A binder for this PaaI family thioesterase from Enterobacteriaceae has to cover a chemically mixed surface, where helices, strands and loops place oily groups beside polar and charged ones. Pushing water off such a surface has both a reward and a price, and each side chain shifts the balance. All structures and outcomes here come from computation, and none has been measured in the lab.

Target sequence: MFSEHPDGSVCADYTANHRHQGYTGLLHGGMTSTLLDAAMTHCLFMQGVQALTAELTVRFISPVCTGDKLMVCARLLGQRRGIYLLEAWLTKGQQQTVARATAKFIVPSQDIALAHR

Starting minibinder, 68 residues: SKEYTYSAVSAEDVDGAIVFLTMSFKENGKTYYGAPVEKDGKRYAYVSEEKDPEKMLKDEDALVFNLN

Modelled complex:
């Protein structure tokens, strides 16, 4: 569940899912990246913007284990000519950043392509 | 540290759910697909072995992040 902060950032708590506790107990970086992307998408949604990820870059700082209590946050950094720049971060515990992302989002010049059902 | 870079500029509607096709990745020889999903005004993220959005939404083994 995301909450909105006075500075325009959004944050949500998340516990790393046990389904990925196979033989390593580590959360795969792709799952971390998907969570960070979704947080930024949600940040724009809360501001009335529906945009698509044009570019996402994720940096993995520390491993995430299944069962870790995490907080994912995102905020809008700026916008220009229909391009929105966002950042997101994933923390473990109170202050340990374990991953960071930046992304560029674009508002499509046409409706979301829903005709390919 | 490693970095993932990807892009997605389209979305697919599957029975009223919109699936934003954004990334794929590999773990232990298996390919997984991650996508933000909007359904009934609610936000989710799916991670699944199924690439096809219809199969992804029906995948009982998918990791589903509830973002609401």
């Amino acid at each position: 569940m995301f909450s909105e902060h006075p500075d325009g950032s959004v944050c949500a708590d998340y516990t790393a899912n046990h389904r990925h506790q196979g033989y390593t107990g580590l959360l795969h970086g792709g799952m971390t990246s998907t969570l960070l992307d979704a947080a930024m998408t949600h940040c724009l949604f809360m501001q009335g913007v529906q945009a698509l990820t044009a570019e996402l870059t994720v940096r993995f700082i520390s491993p995430v284990c299944t069962g870790d209590k995490l907080m994912v946050c995102a905020r809008l950094l700026g916008q220009r000519r229909g391009i929105y720049l966002l950042e997101a971060w994933l923390t473990k515990g109170q202050q340990q950043t374990v991953a960071r992302a930046t992304a560029k989002f674009i508002v499509p010049s046409q409706d979301i392509a829903l005709a390919h059902r | 540290s490693k970095e993932y870079t990807y892009s997605a500029v389209s979305a697919e509607d599957v029975d009223g759910a919109i699936v934003f096709l954004t990334m794929s990745f590999k773990e232990n020889g298996k390919t997984y697909y991650g996508a933000p999903v909007e359904k009934d005004g609610k936000r989710y993220a799916y991670v699944s072995e199924e690439k096809d959005p219809e199969k992804m939404l029906k995948d009982e083994d998918a990791l589903v992040f509830n973002l609401n």

Each mutant is built on, and compared with, the best design so far, called the template.

## A45G

Q: The starting binder has no reliably modelled position on the target, so its contacts are unknown. What happens when A45G removes a methyl group from its strand 6?

A: Predicted affinity is essentially unchanged. The binder's placement stays uncertain, and the template is kept.

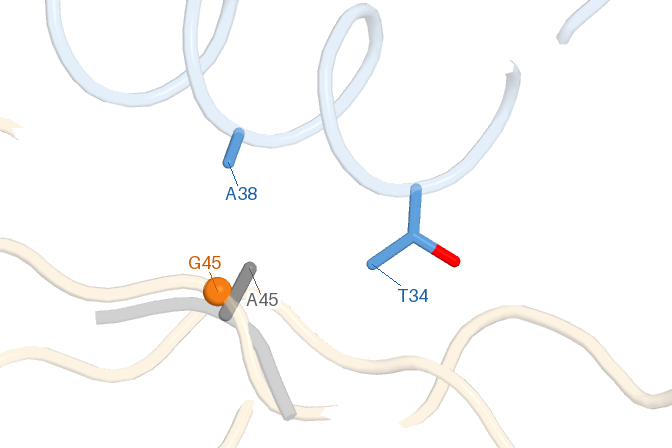
A45G, with the old side chain in gray, the new residue in orange, and target T34 and A38 in blue. Each close-up shows one of several predicted models, with close polar atoms joined by dashes; a bond that most other predictions lack is treated as absent in the text.

## A35E and F65L

Q: Still without contacts to go on, what about adding a charge to binder strand 5 with A35E and removing a ring from strand 7 with F65L?

A: The pair is expected to reduce affinity. No dependable complex emerges to explain why.

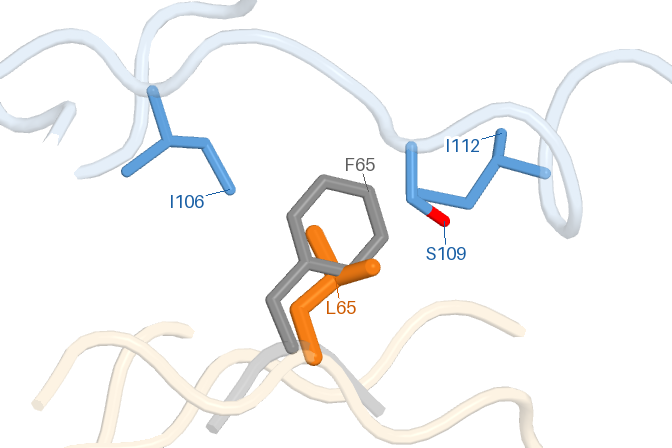
F65L, with the old binder laid onto the new pose, near target I106, S109 and I112.

## F25H and N66I

Q: F25H makes a ring on binder strand 4 more polar, while N66I makes strand 7 oilier. Neither old residue has known contacts. How does this trade fare?

A: It scores below the template. The binding geometry remains unresolved, and either replacement could be responsible.

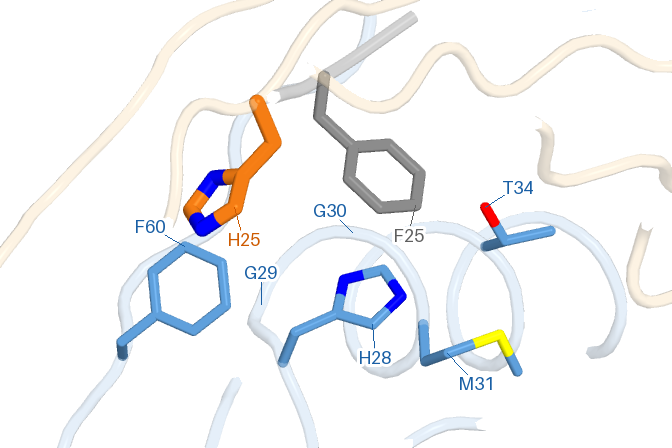
F25H with target H28, G30, M31 and T34.

## Y6R and F25W

Q: Y6R puts a positive charge on binder strand 1, and F25W enlarges the ring on strand 4. With the old contacts again unknown, what follows?

A: The pair is predicted to be tolerated, without a gain, and is not kept. Contacts do become readable: binder R6 forms a backbone hydrogen bond with target L56, while W25 hydrogen-bonds to target H28 and lies against H28, G30 and M31.

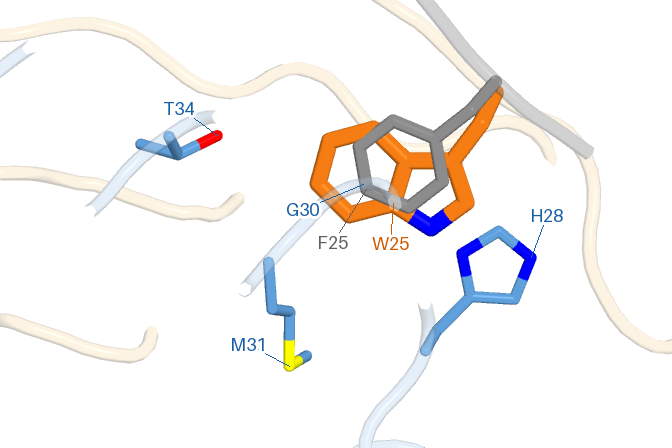
F25W with target H28, G30, M31 and T34.

## R43F

Q: Binder R43, on strand 6, has no established partner. What does R43F do by exchanging its flexible, charged side chain for an aromatic ring?

A: Predicted affinity increases greatly, and this mutant becomes the template. F43 rests against target T41, H42 and F45. That helical patch offers a methyl group and rings, which probably suit phenylalanine better than an arginine that is costly to strip of water.

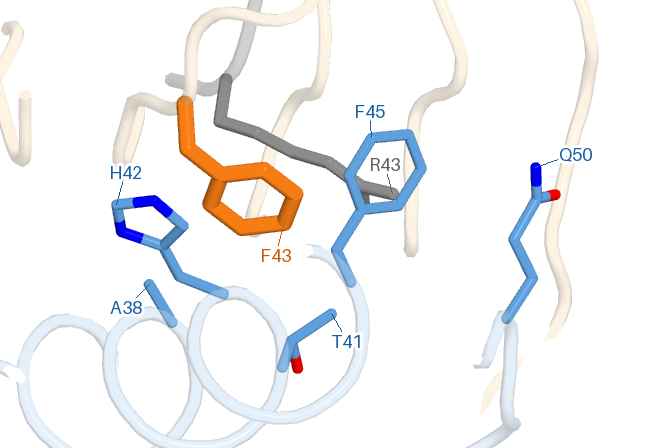
R43F with target T41, H42 and F45.

## L21N and V47I

Q: Binder L21 lies in a loop without a lasting target contact, and V47 on strand 6 touches target M31 and T34. What comes of L21N with V47I?

A: The pair is predicted to stabilize the complex substantially, and both join the template. N21 hydrogen-bonds to the backbone of target T53, while I47 keeps valine's partners. Binder K2 gains a backbone hydrogen bond with target V58, and binder Y4 gives up target F60 to touch and hydrogen-bond with S33. A new polar anchor and fuller packing may both help, but their shares cannot be separated.

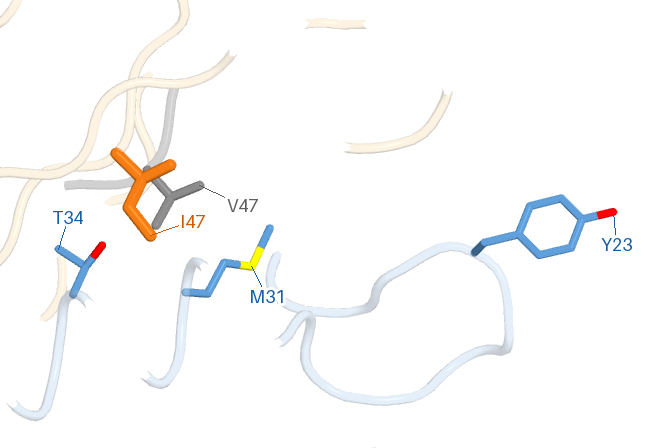
V47I with target Y23, M31 and T34.

## E3N

Q: Binder E3, on strand 1, leans on target T57. Does the shorter, neutral side chain of E3N matter?

A: Predicted affinity holds about level, so E3 stays. N3 keeps the contact and adds a hydrogen bond to T57, which may merely replace one with water.

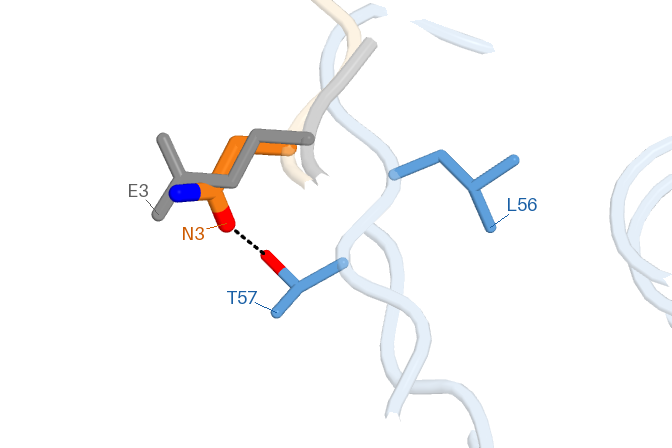
E3N with target L56 and T57.

## F25L

Q: In the template, binder F25 covers target H28, G30 and M31. How does F25L, still hydrophobic but ringless, compare?

A: Predicted affinity decreases. L25 reaches only G30, and the backbone of binder K26 loses its hydrogen bond to target H28. A broad, largely nonpolar ring seems to span this patch best, consistent with tryptophan being tolerated in the earlier pair.

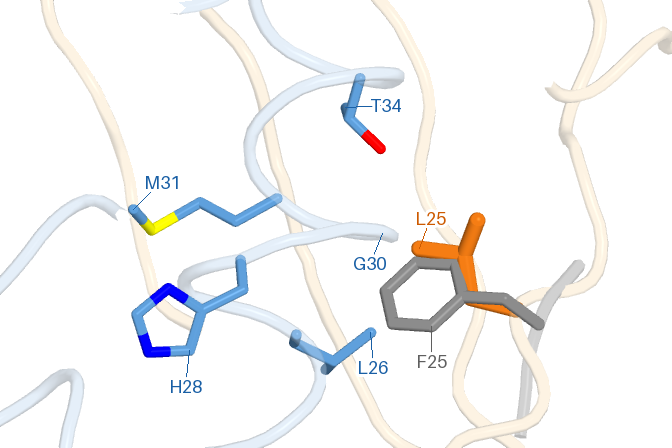
F25L with target H28, G30 and M31.

## E38L and V64M

Q: Binder E38 on strand 5 touches target F45, while V64 on strand 7 has no regular partner. What is the effect of E38L with V64M?

A: This mutant scores below the template. L38 still meets F45, and M64 only grazes target H20. Binder K2 and Y4 lose their hydrogen bonds to target V58, L56 and S33, so the cost may lie in a disturbed strand 1, though neither replacement can be singled out.

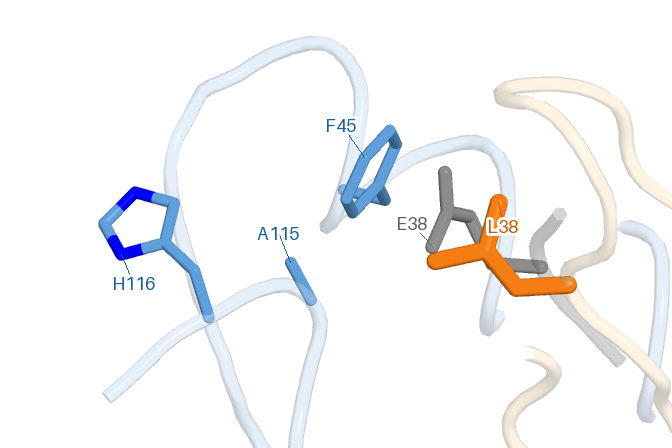
E38L with target F45, A115 and H116.

## A35M

Q: Binder A35, on strand 5, just brushes target T34. What does the longer side chain of A35M bring?

A: It is expected to reduce affinity. M35 makes no more of T34 than alanine does. Binder Y4 gains contact with target V58, but binder F25 loses target M31 and binder P36 loses target D37, suggesting that the bulk unsettles nearby packing.

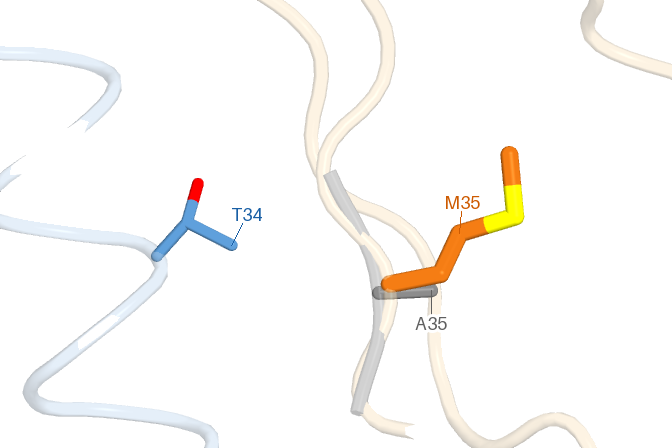
A35M with target T34.

## G34T

Q: Next door, binder G34 also skims target T34. What happens when G34T gives it a branched, polar side chain?

A: The replacement is predicted to be severely damaging. The new threonine touches and hydrogen-bonds to target T34, and binder F65 gains target M31, while binder P36 loses target D37. These contacts hardly explain so large a drop. Glycine may allow a close approach or backbone shape that threonine cannot.

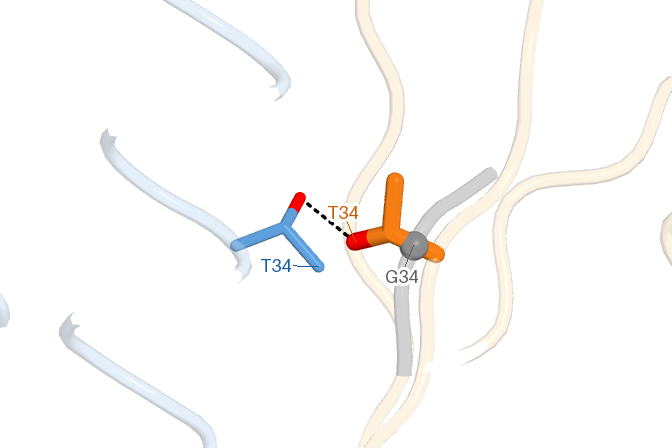
Binder G34T with target T34.

## N28Y and A45I

Q: Binder loop residue N28 touches target Y23, and binder A45 touches target L35. How does enlarging both, with N28Y and A45I, turn out?

A: Predicted affinity decreases sharply, and the binder can no longer be placed reliably. Isoleucine may crowd the target helix, but the tyrosine could also be at fault.

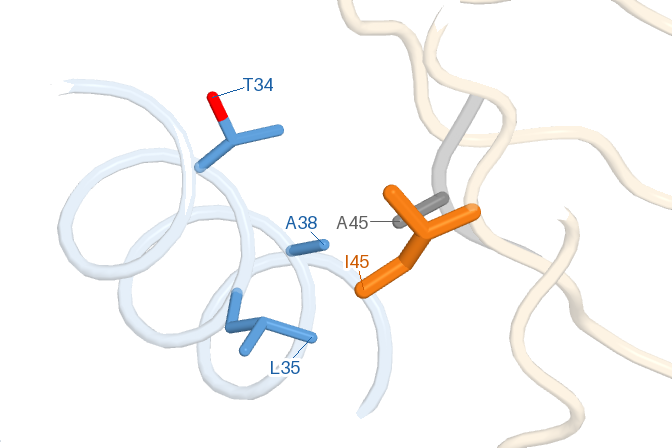
A45I with target T34, L35 and A38.

## G16S

Q: Binder G16 sits in a loop and makes no persistent target contact. Does G16S make a difference?

A: It is predicted to destabilize the complex. S16 finds no steady partner either, yet binder E3 loses target T57, and binder Y4 and Y6 lose hydrogen bonds to target S33 and A54, respectively. Glycine perhaps permits a turn that helps position strand 1.

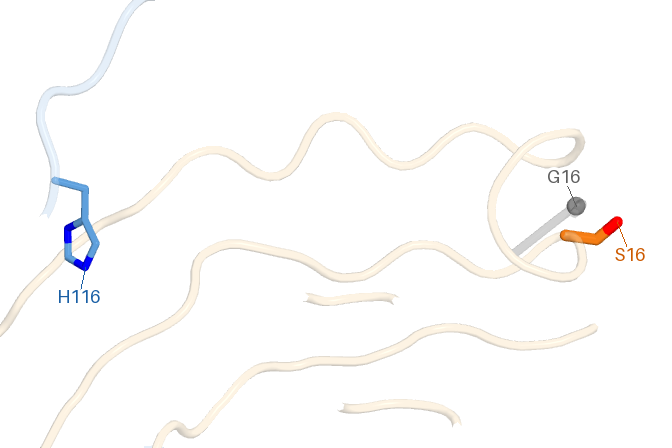
G16S with target H116.

## E27D and L63E

Q: Binder E27, on strand 4, touches target G22 and H28 and hydrogen-bonds to H28 and the Y23 backbone. Binder L63, on strand 7, lies against target R19, H20 and M31. What do E27D and L63E do together?

A: They score far below the template. D27 retains only its packing against H28. E63 trades M31 for target N17, forming a hydrogen bond there, and binder F65 picks up M31. Binder K2 and Y4 lose their hydrogen bonds to the target. Aspartate's shorter reach and a partly buried charge at 63 are both plausible costs.

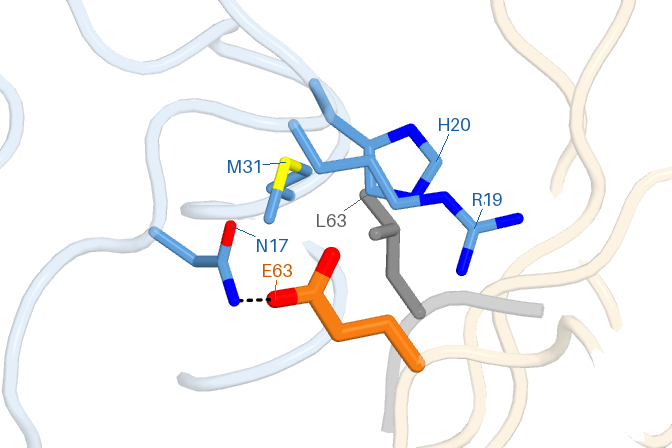
L63E with target N17, R19, H20 and M31.

## E27D and F43Y

Q: Binder E27 holds the target loop around Y23 and H28, and F43 meets target T41, H42 and F45. What if E27D comes with F43Y, which adds a hydroxyl?

A: This pair is expected to reduce affinity greatly. D27 again lacks glutamate's hydrogen bonds, Y43 loses T41, and the bonds from binder K2 and Y4 disappear. E27D is the common suspect in both mutants, but it is never tested alone.

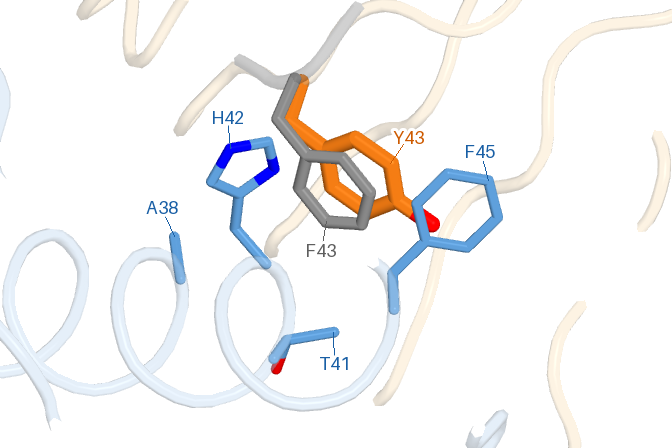
F43Y with target A38, T41, H42 and F45.

## F20S

Q: From a binder loop, F20 presses against target T41 and L52. How does the small, polar replacement F20S fare?

A: Predicted affinity decreases steeply. S20 keeps no stable contact with the target, probably leaving uncovered the nonpolar surface that the ring shields from water.

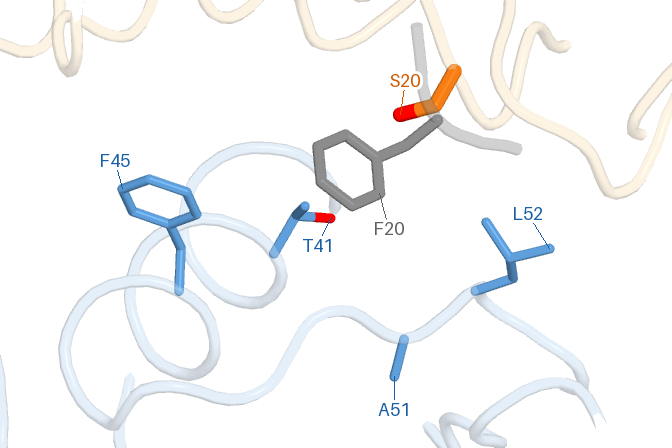
F20S with target T41, F45, A51 and L52.

## E38Y

Q: Binder E38 lies against target F45. What happens when E38Y offers that ring an aromatic neighbor?

A: The replacement is predicted to be tolerated, with no clear advantage, and the template stands. Y38 touches F45, and binder F20 gains target Q50. Glutamate's carbon chain may already provide most of the useful packing here.

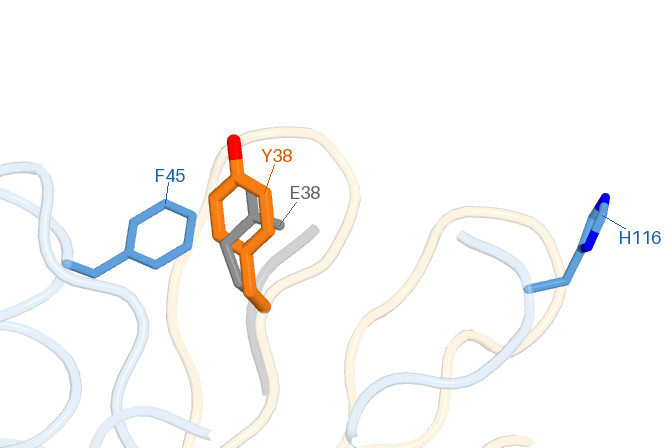
E38Y with target F45 and H116.

## F65N

Q: Binder F65, on strand 7, contacts target H20 and L35. What does the small amide of F65N do in its place?

A: It is predicted to destabilize the complex strongly. N65 touches target Y14 instead, and binder K26 loses its backbone hydrogen bond to target H28. Asparagine is probably too small and polar to fill the ring's space.

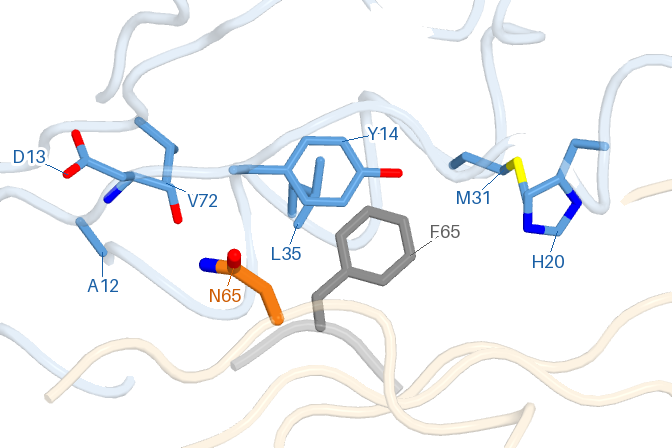
F65N with target Y14, H20, M31 and L35.

## What this target wants

The best design carries R43F, L21N and V47I, and its predicted affinity is far above that of the start.

Final sequence: SKEYTYSAVSAEDVDGAIVFNTMSFKENGKTYYGAPVEKDGKFYAYISEEKDPEKMLKDEDALVFNLN

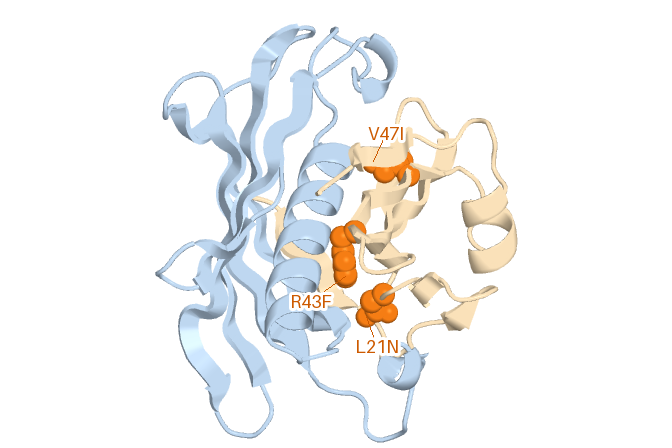
The final complex, with the target in pale blue, the binder in pale orange and side chains that differ from the start as orange spheres.

The predictions favor aromatic, hydrophobic side chains at four binder positions: F43 against target T41, H42 and F45; F20 against T41 and L52; F25 across H28, G30 and M31; and F65 against H20 and L35. Each is supported by a single replacement. Binder I47 and L63 add aliphatic packing around target M31, though their evidence comes from pairs.

Polar contacts appear to align this packing. Binder K2, Y4 and Y6 pair backbone to backbone with target V58, L56 and A54, and several lower-ranked mutants lose part of that pairing. Judging again from paired replacements, the predictions also favor an amide at binder 21 for the target T53 backbone, and glutamate's full reach at 27 for target Y23 and H28.

Binder positions 3 and 38 allow some variation. Elsewhere, the predictions favor keeping binder G16, G34 and A35 small, and possibly A45 too. They argue against shrinking the interface rings, and against accepting a new hydrogen bond at the expense of the surrounding fit.